# Swapping residues in a nanobody against ribonuclease P protein component 4

The target is ribonuclease P protein component 4, a subunit of the enzyme that trims the 5′ ends of precursor tRNAs. The site spans a set of strands, their adjoining loops and a nearby helical stretch.

Target sequence: MIHRNQDPKLQQIARERIDILFREAKLNPEYANRYVFLARKIAMKLNVKIPKEYKMRYCHNCYKYFTSKNVSIRTNAKTKAVEYRCKACGHANRYGYAREKV

Starting nanobody (VHH) sequence: QVQLVESGGGLVQAGGSLRLSCAASGSISEIFVWGWYRQAPGKQRELVAVIGMFGLTNYADSVEGRSTISSDNAKNTVYLQLSSLKPEDTAVYYCNALDRGGEYYPYLIAYWGQGTQVTVSS

Co-folded model of the target and the binder:
Amino acid sequence: MIHRNQDPKLQQIARERIDILFREAKLNPEYANRYVFLARKIAMKLNVKIPKEYKMRYCHNCYKYFTSKNVSIRTNAKTKAVEYRCKACGHANRYGYAREKV
Amino acid sequence: QVQLVESGGGLVQAGGSLRLSCAASGSISEIFVWGWYRQAPGKQRELVAVIGMFGLTNYADSVEGRSTISSDNAKNTVYLQLSSLKPEDTAVYYCNALDRGGEYYPYLIAYWGQGTQVTVSS
């Protein structure tokens, strides 16, 4: 018996739904946090991964969708990373850079 | 390989406006973040403005309300419009780009420009 979270057909449907939810989050900021919640619920239920490009759109601690008003974007030269810091919870999504060029 | 070239600096009067441009040349994949930074003599480099993915923008408090960062990704160019200029805005302004692509994925590659001098006179 194949579990729902291992069924390739259901997993592909889940990936399509996740794509739709992130497209709608971009178009509908007032509902974006709910769409992130639904996408994460679907991903966990069907054992699929949210693509990295979508994960960059929200805080990895509190899962709020980023807007210019709720995020602080800073380059930290000491740690060689750009930080997307959530103003709601204080967590920073961190993206390291391998080298600097002048 | 990749060079960032700032332009639009110079001498301006207090109260005036300035538009800085920065164009990337060479093999750029996809810019993750553009930034404008500045450094006055004897001070640490500080953020002025940043534009990230999906048009997310942040501004330093010192320029909030009188600055606008924008980008033209088709031309790999970022702009900074700064108005109501003050002598305190005198600094070398540096362009920064964090490129998403290339062999260093998932790590970014940071490029810095040589800087353009902005001098605001009374």

All structures and binding outcomes here are computed predictions, with no assay behind them. Numbering runs sequentially along each chain and follows no antibody scheme. Each mutant is made from, and compared with, the parent sequence, meaning the best design so far.

At the start, binder F32 in CDR1 rests against target M56, V82, Y84 and Y95. CDR2 reaches target R57, F66 to S68, V71 to R74 and Y84, while CDR3 runs alongside target Y95 to K101.

## 1. Y107Q

The predicted interaction made by the Y107Q mutant keeps about the strength of the parent sequence. In CDR3, the tyrosine lies against target G96, Y97 and A98, whereas glutamine finds no lasting partner. Binder Y104 also lets go of target A98 and R99. These contacts appear dispensable, but the swap brings no gain and is not kept.

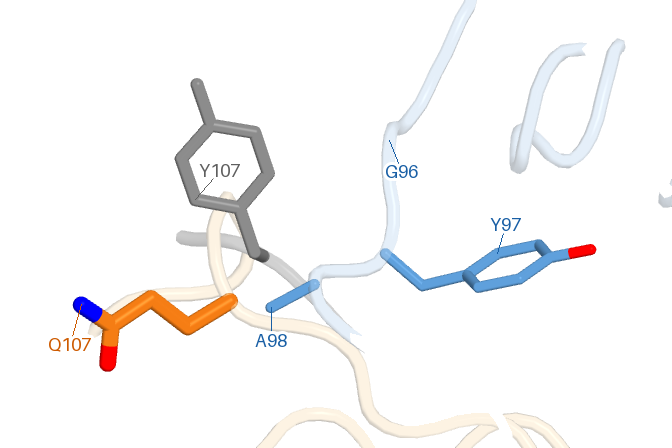
Y107Q beside target G96, Y97 and A98, with the old side chain gray, the new one orange and target residues blue. Only one of the repeated predictions is pictured each time, with dashes for its possible hydrogen bonds; the discussion ignores those that don't recur across predictions.

## 2. Y104D and I109V

The binder bearing Y104D and I109V is predicted to perform like the parent sequence. Aspartate gives up the tyrosine's contacts with target A98 and R99, including a hydrogen bond. Valine leaves target K101 and only grazes Y97 and R99. Neither original CDR3 side chain seems essential, and the parent sequence stands.

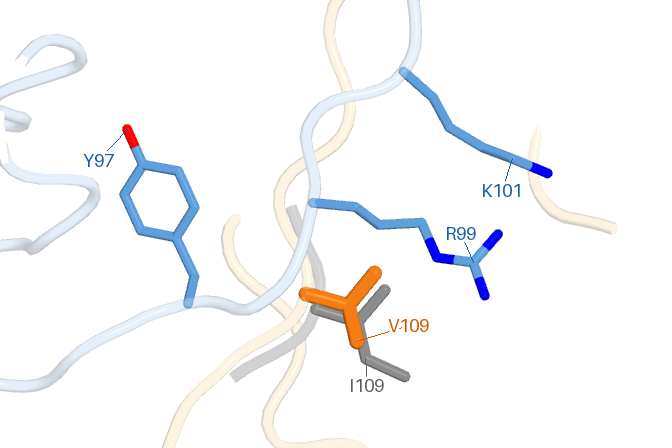
I109V with target Y97, R99 and K101.

## 3. G52K and F54Y

Against the parent sequence, G52K and F54Y are predicted to leave the nanobody a far poorer binder. In the parent's CDR2, G52 brushes target I73 and Y84, and F54 leans on target R57. The mutant cannot be placed reliably, so its contacts offer no explanation and neither swap can be blamed alone.

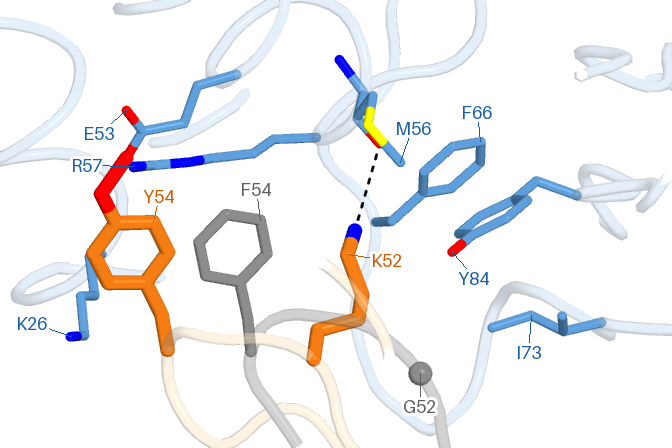
G52K and F54Y among target residues including R57, F66, I73 and Y84.

## 4. L56Y and L108F

With L56Y and L108F, predicted binding weakens sharply. Binder L56 in CDR2 sits against target F66, T67 and Y84. Binder L108 in CDR3 meets target Y95 and Y97 and pairs its backbone with G96 and A98. Larger rings may not fit one or both places, but the mutant's pose is too uncertain to tell.

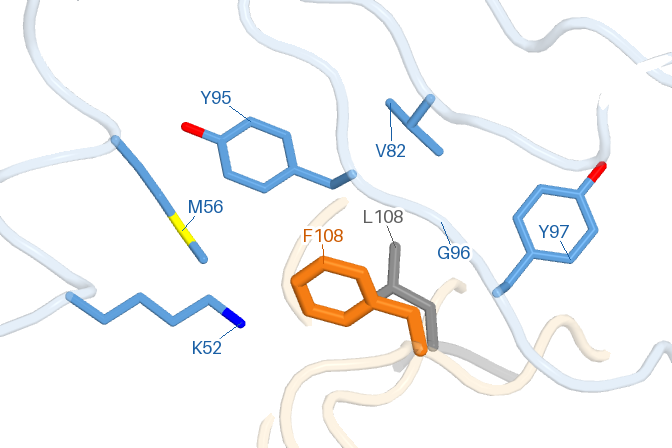
L108F near target M56, V82, Y95 and Y97.

## 5. F54I

The swap is F54I, and the modelled hold on the target is neither tighter nor looser. Isoleucine retains the contact with target R57 and adds Y65, suggesting that this position does not require an aromatic ring. The parent sequence keeps F54.

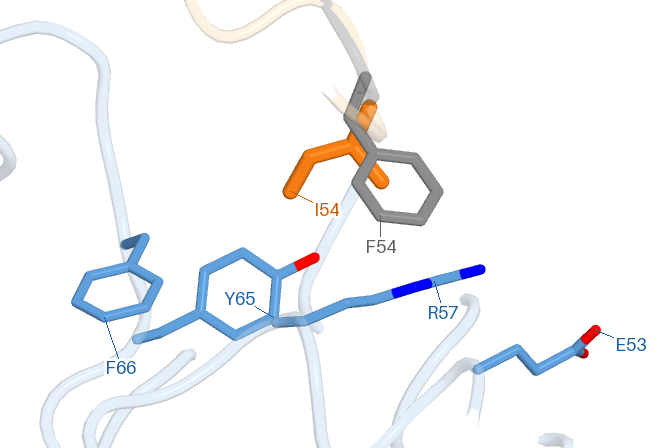
F54I with target E53, R57, Y65 and F66.

## 6. L108I and I109Y

Compared with the parent sequence, the binder carrying L108I and I109Y shows a loss of predicted affinity. Isoleucine still meets target Y95 and Y97 but lacks the backbone hydrogen bond to G96, and position 109 moves from target K101 to R99. Binder F32 also loses target Y84 and Y95. Branching close to the backbone at 108 may disturb the pairing, though the two swaps are not separated.

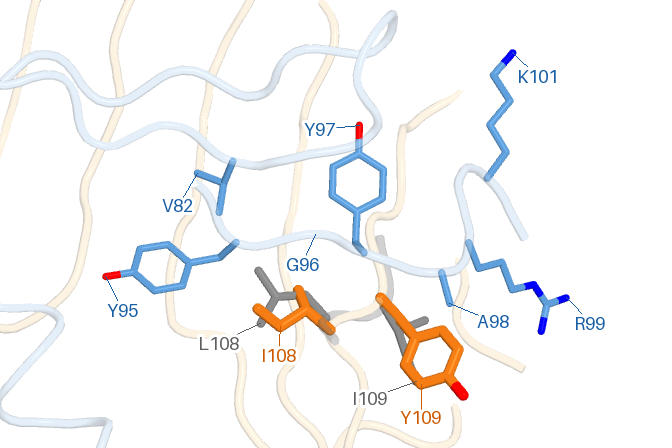
L108I and I109Y along target Y95 to R99 and K101.

## 7. R100T

The computed interaction made by the R100T mutant loses strength against the parent sequence. This CDR3 arginine only skims target M56, and threonine makes no stable contact. Binder Y104 comes away from target A98 and R99, but that also happens without penalty in mutant 1, so the contacts do not readily explain the loss.

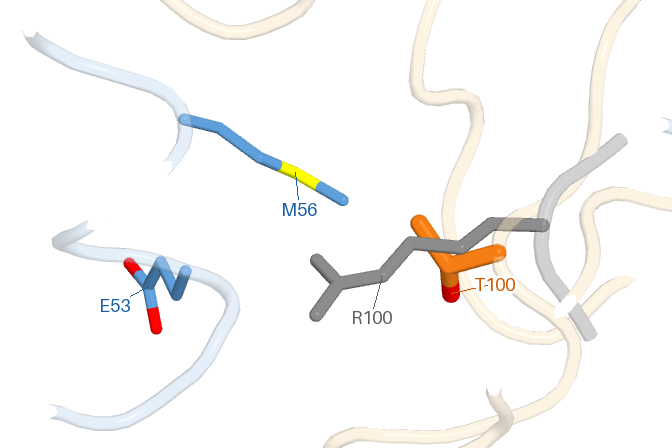
R100T near target E53 and M56.

## 8. G52Y

The binder bearing G52Y is predicted to underperform the parent sequence. Where glycine hardly reaches the target, tyrosine lies against target I73 and R74 and hydrogen-bonds to T75. The pose shifts, however: binder R100 gains target K52 and E53, while binder F32 loses target V82 and Y95, and binder V33 loses target Y84. The added bulk probably costs more in CDR1 packing than it earns.

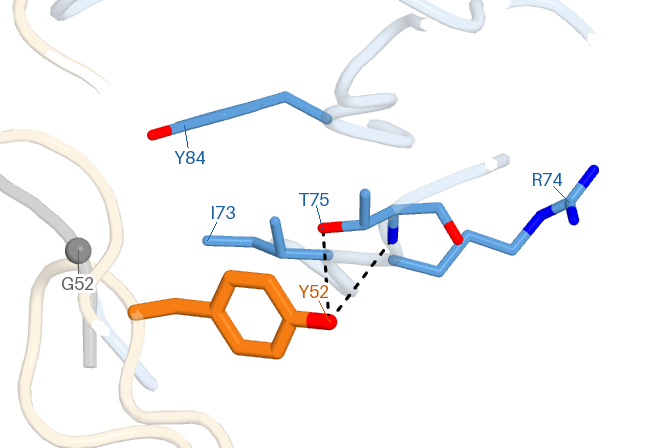
G52Y with target I73, R74, T75 and Y84.

## 9. M53E

Against the parent sequence, M53E is predicted to make the nanobody a better binder. This CDR2 position gives up its contact with target M56 and keeps its backbone hydrogen bond to Y84. Nearby packing rearranges, with binder V50 reaching target T75 and binder F54 replacing L56 against target F66. A negative charge may suit the neighbourhood of target R57, although no salt bridge appears in this model. M53E enters the parent sequence.

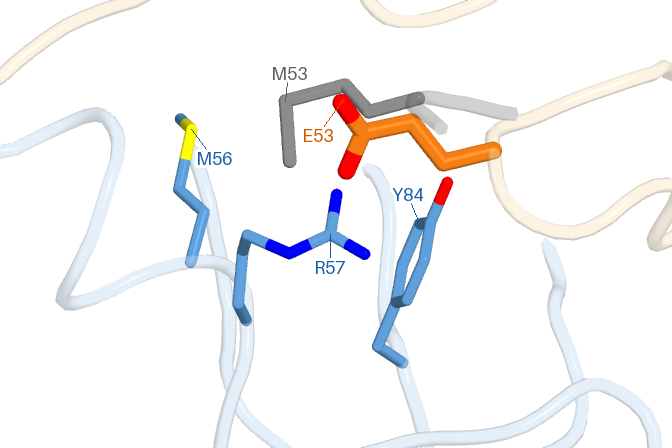
M53E with target M56, R57 and Y84.

## 10. F54M and L56P

With F54M and L56P, predicted binding improves. Methionine keeps target R57 and F66, trades Y84 for Y65 and forms a backbone hydrogen bond with S68. Proline covers the same target residues as the leucine in the current parent: S68, V71, I73 and Y84. Binder E53 now makes a salt bridge with target R57. A flexible side chain and a stiffer backbone may together settle CDR2, and both swaps are carried forward with shared credit.

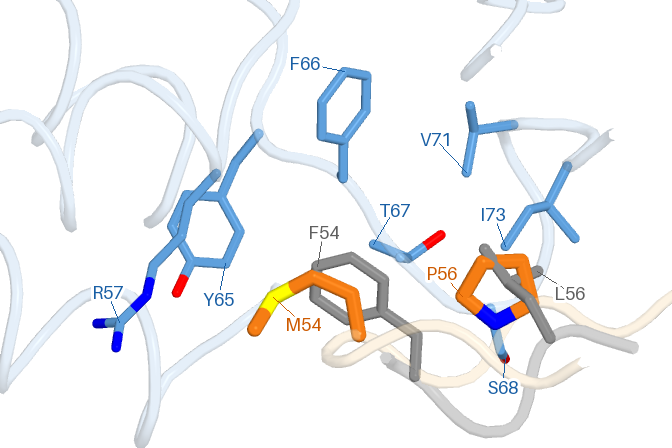
F54M and L56P with target R57, Y65 to S68, V71 and I73.

## 11. A110E

The swap is A110E, and the modelled hold on the target is tighter. Alanine at this CDR3 position touches target Y97 and E100. Glutamate keeps Y97, pairs its backbone with target A98 and forms a salt bridge with R99, while binder I109 and Y111 pick up target E100. Charge pairing plausibly drives the gain, even though binder R45 now lies near the like-charged target R99. A110E joins the parent sequence.

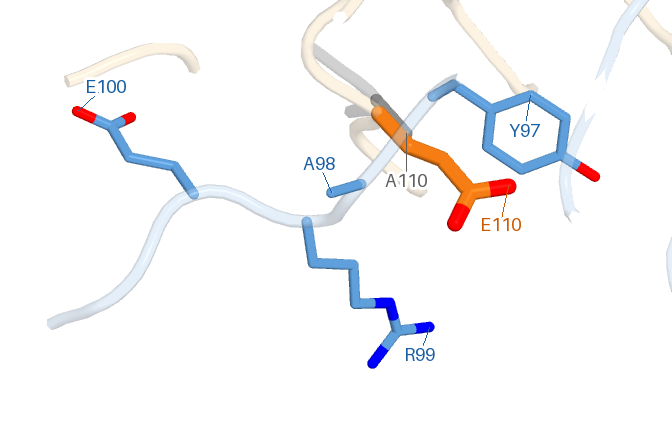
A110E with target Y97, A98, R99 and E100.

## 12. L108R

Compared with the parent sequence, the binder carrying L108R shows a large loss of predicted affinity. Arginine still contacts target Y95 and Y97 and extends to M56, but the backbone-to-backbone bond with G96 gives way to a different hydrogen bond. Binder R100 loses target K52, and binder E103 loses target P51. A positive charge likely fits badly in this nonpolar patch beside target K52.

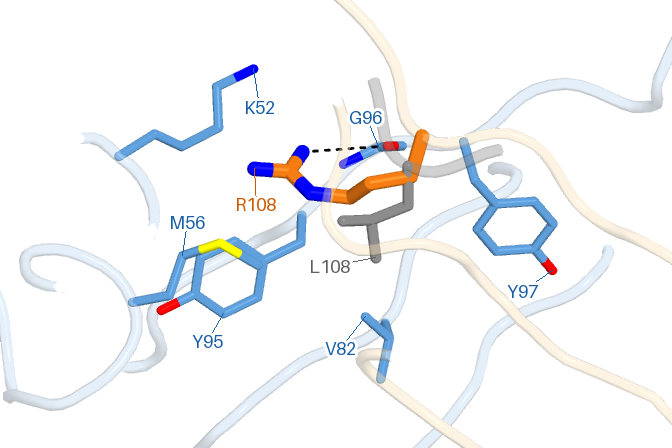
L108R among target K52, M56, V82 and Y95 to Y97.

## 13. G52L and M54Q

The predicted interaction made by the mutant with G52L and M54Q loses much of the parent sequence's strength. Leucine presses on target I73 and Y84, while glutamine retains only target R57, dropping Y65, F66 and the bond to S68. Binder F32 loses target Y84 and Y95. The CDR1 disruption resembles that of G52Y and points to crowding at 52, though M54Q may contribute.

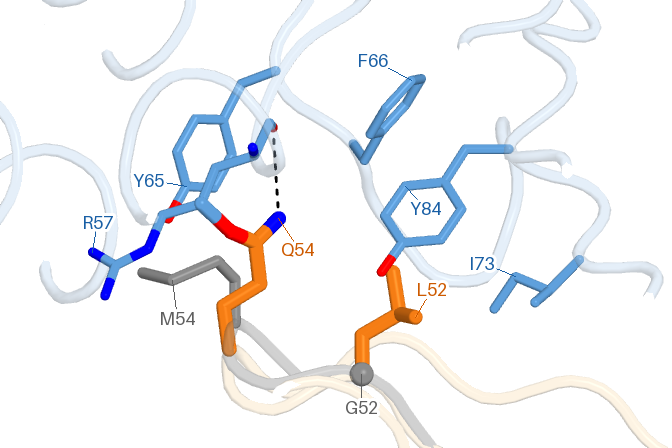
G52L and M54Q with target R57, Y65, F66, I73 and Y84, the old binder laid onto the new pose.

## 14. Y107F

The binder bearing Y107F is expected to perform like the parent sequence. Either ring rests on target G96 and Y97, so the hydroxyl seems to add little. The tyrosine stays.

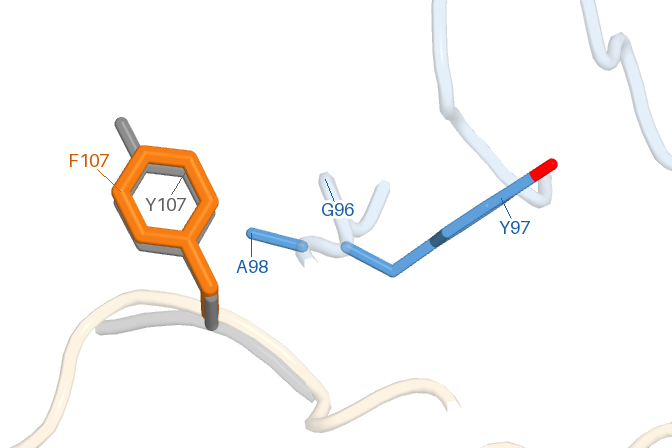
Y107F beside target G96, Y97 and A98.

## 15. E103F and L108Q

Against the parent sequence, E103F and L108Q are predicted to leave a poorer binder. Binder E103 in CDR3 forms a salt bridge with target K49 and contacts P51 and K52, of which phenylalanine keeps only P51. Glutamine at 108 preserves the backbone pairing and hydrogen-bonds to target K52, but loses target Y95, as does binder F32. The missing charge pair, the reduced nonpolar packing or both could be responsible.

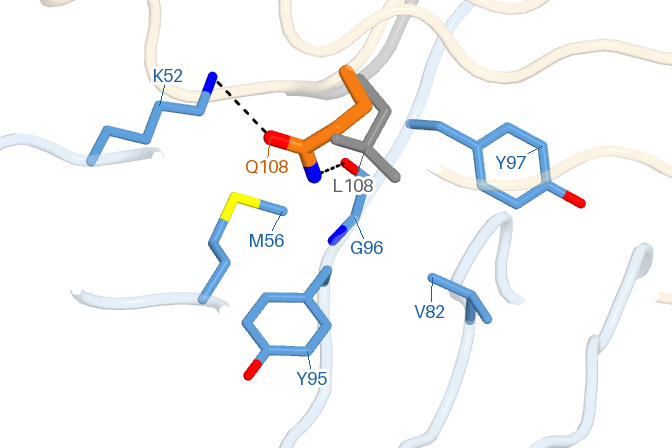
L108Q among target K52, M56, V82 and Y95 to Y97.

## 16. Y105E

With Y105E, predicted binding holds steady. This CDR3 residue hydrogen-bonds to target K52 through its own backbone before and after the swap, which may be why the side chain matters little. The swap is not kept.

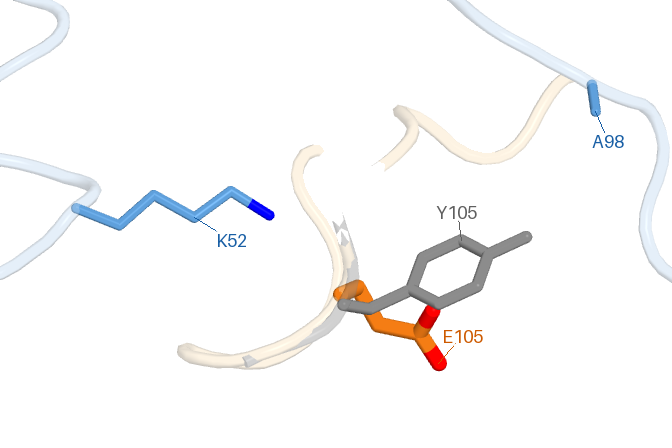
Y105E with target K52 and A98.

## 17. G52Q and R100K

The swaps are G52Q and R100K, and the modelled hold on the target is far looser. Glutamine touches and hydrogen-bonds to target Y84. Lysine forms a salt bridge with target E53 but surrenders the arginine's contacts with K52 and M56. As in mutant 13, binder F32 loses target Y84 and Y95, and binder V33 loses target I73. This again suggests crowding at 52, with the share of R100K unresolved.

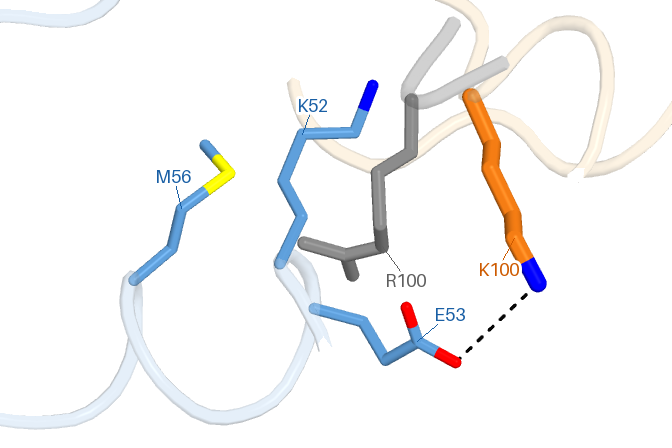
R100K with target K52, E53 and M56.

## 18. G102F

Compared with the parent sequence, the binder carrying G102F shows a loss of computed affinity. The glycine backbone hydrogen-bonds to target K52, whereas phenylalanine holds no lasting contact. Glycine may allow a CDR3 turn that a bulky residue disfavours.

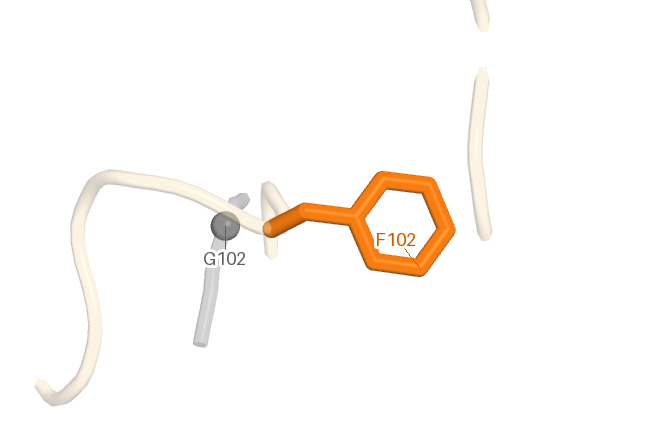
G102F, with no target residue close enough to be drawn.

## The resulting design and what the target wants

The best design carries M53E, F54M, L56P and A110E. It is predicted to bind far better than the start, and its interface is modelled with confidence.

Final sequence: QVQLVESGGGLVQAGGSLRLSCAASGSISEIFVWGWYRQAPGKQRELVAVIGEMGPTNYADSVEGRSTISSDNAKNTVYLQLSSLKPEDTAVYYCNALDRGGEYYPYLIEYWGQGTQVTVSS

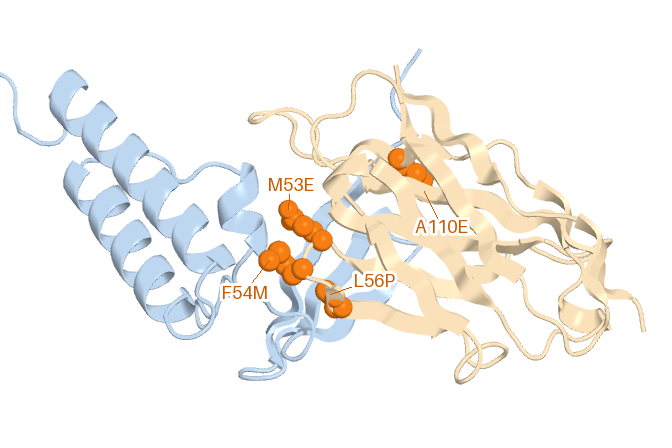
The whole final complex, with the target pale blue, the binder pale orange and the side chains changed by M53E, F54M, L56P and A110E as orange spheres.

The predictions favor a nonpolar centre, with binder F32 against target M56, Y84 and Y95, and binder L108 against target Y95 and Y97 while its backbone pairs with G96 and A98. Around that centre they favor acids facing basic residues: binder E53 at target R57, binder E110 at target R99 and, less certainly, binder E103 at target K49. In CDR2, M54 and P56 are favored as a pair. In CDR3, R100 and G102 are best retained beside target K52, while binder positions 105 and 107 tolerate the swaps tried.

The predictions disfavor replacing binder G52 or L108. Every mutant that does so fares worse, although only G52Y and L108R are tested alone. Several of these mutants add hydrogen bonds or packing yet lose predicted affinity, so a new contact appears to be a poor trade when it pulls binder F32 away from the target's tyrosines.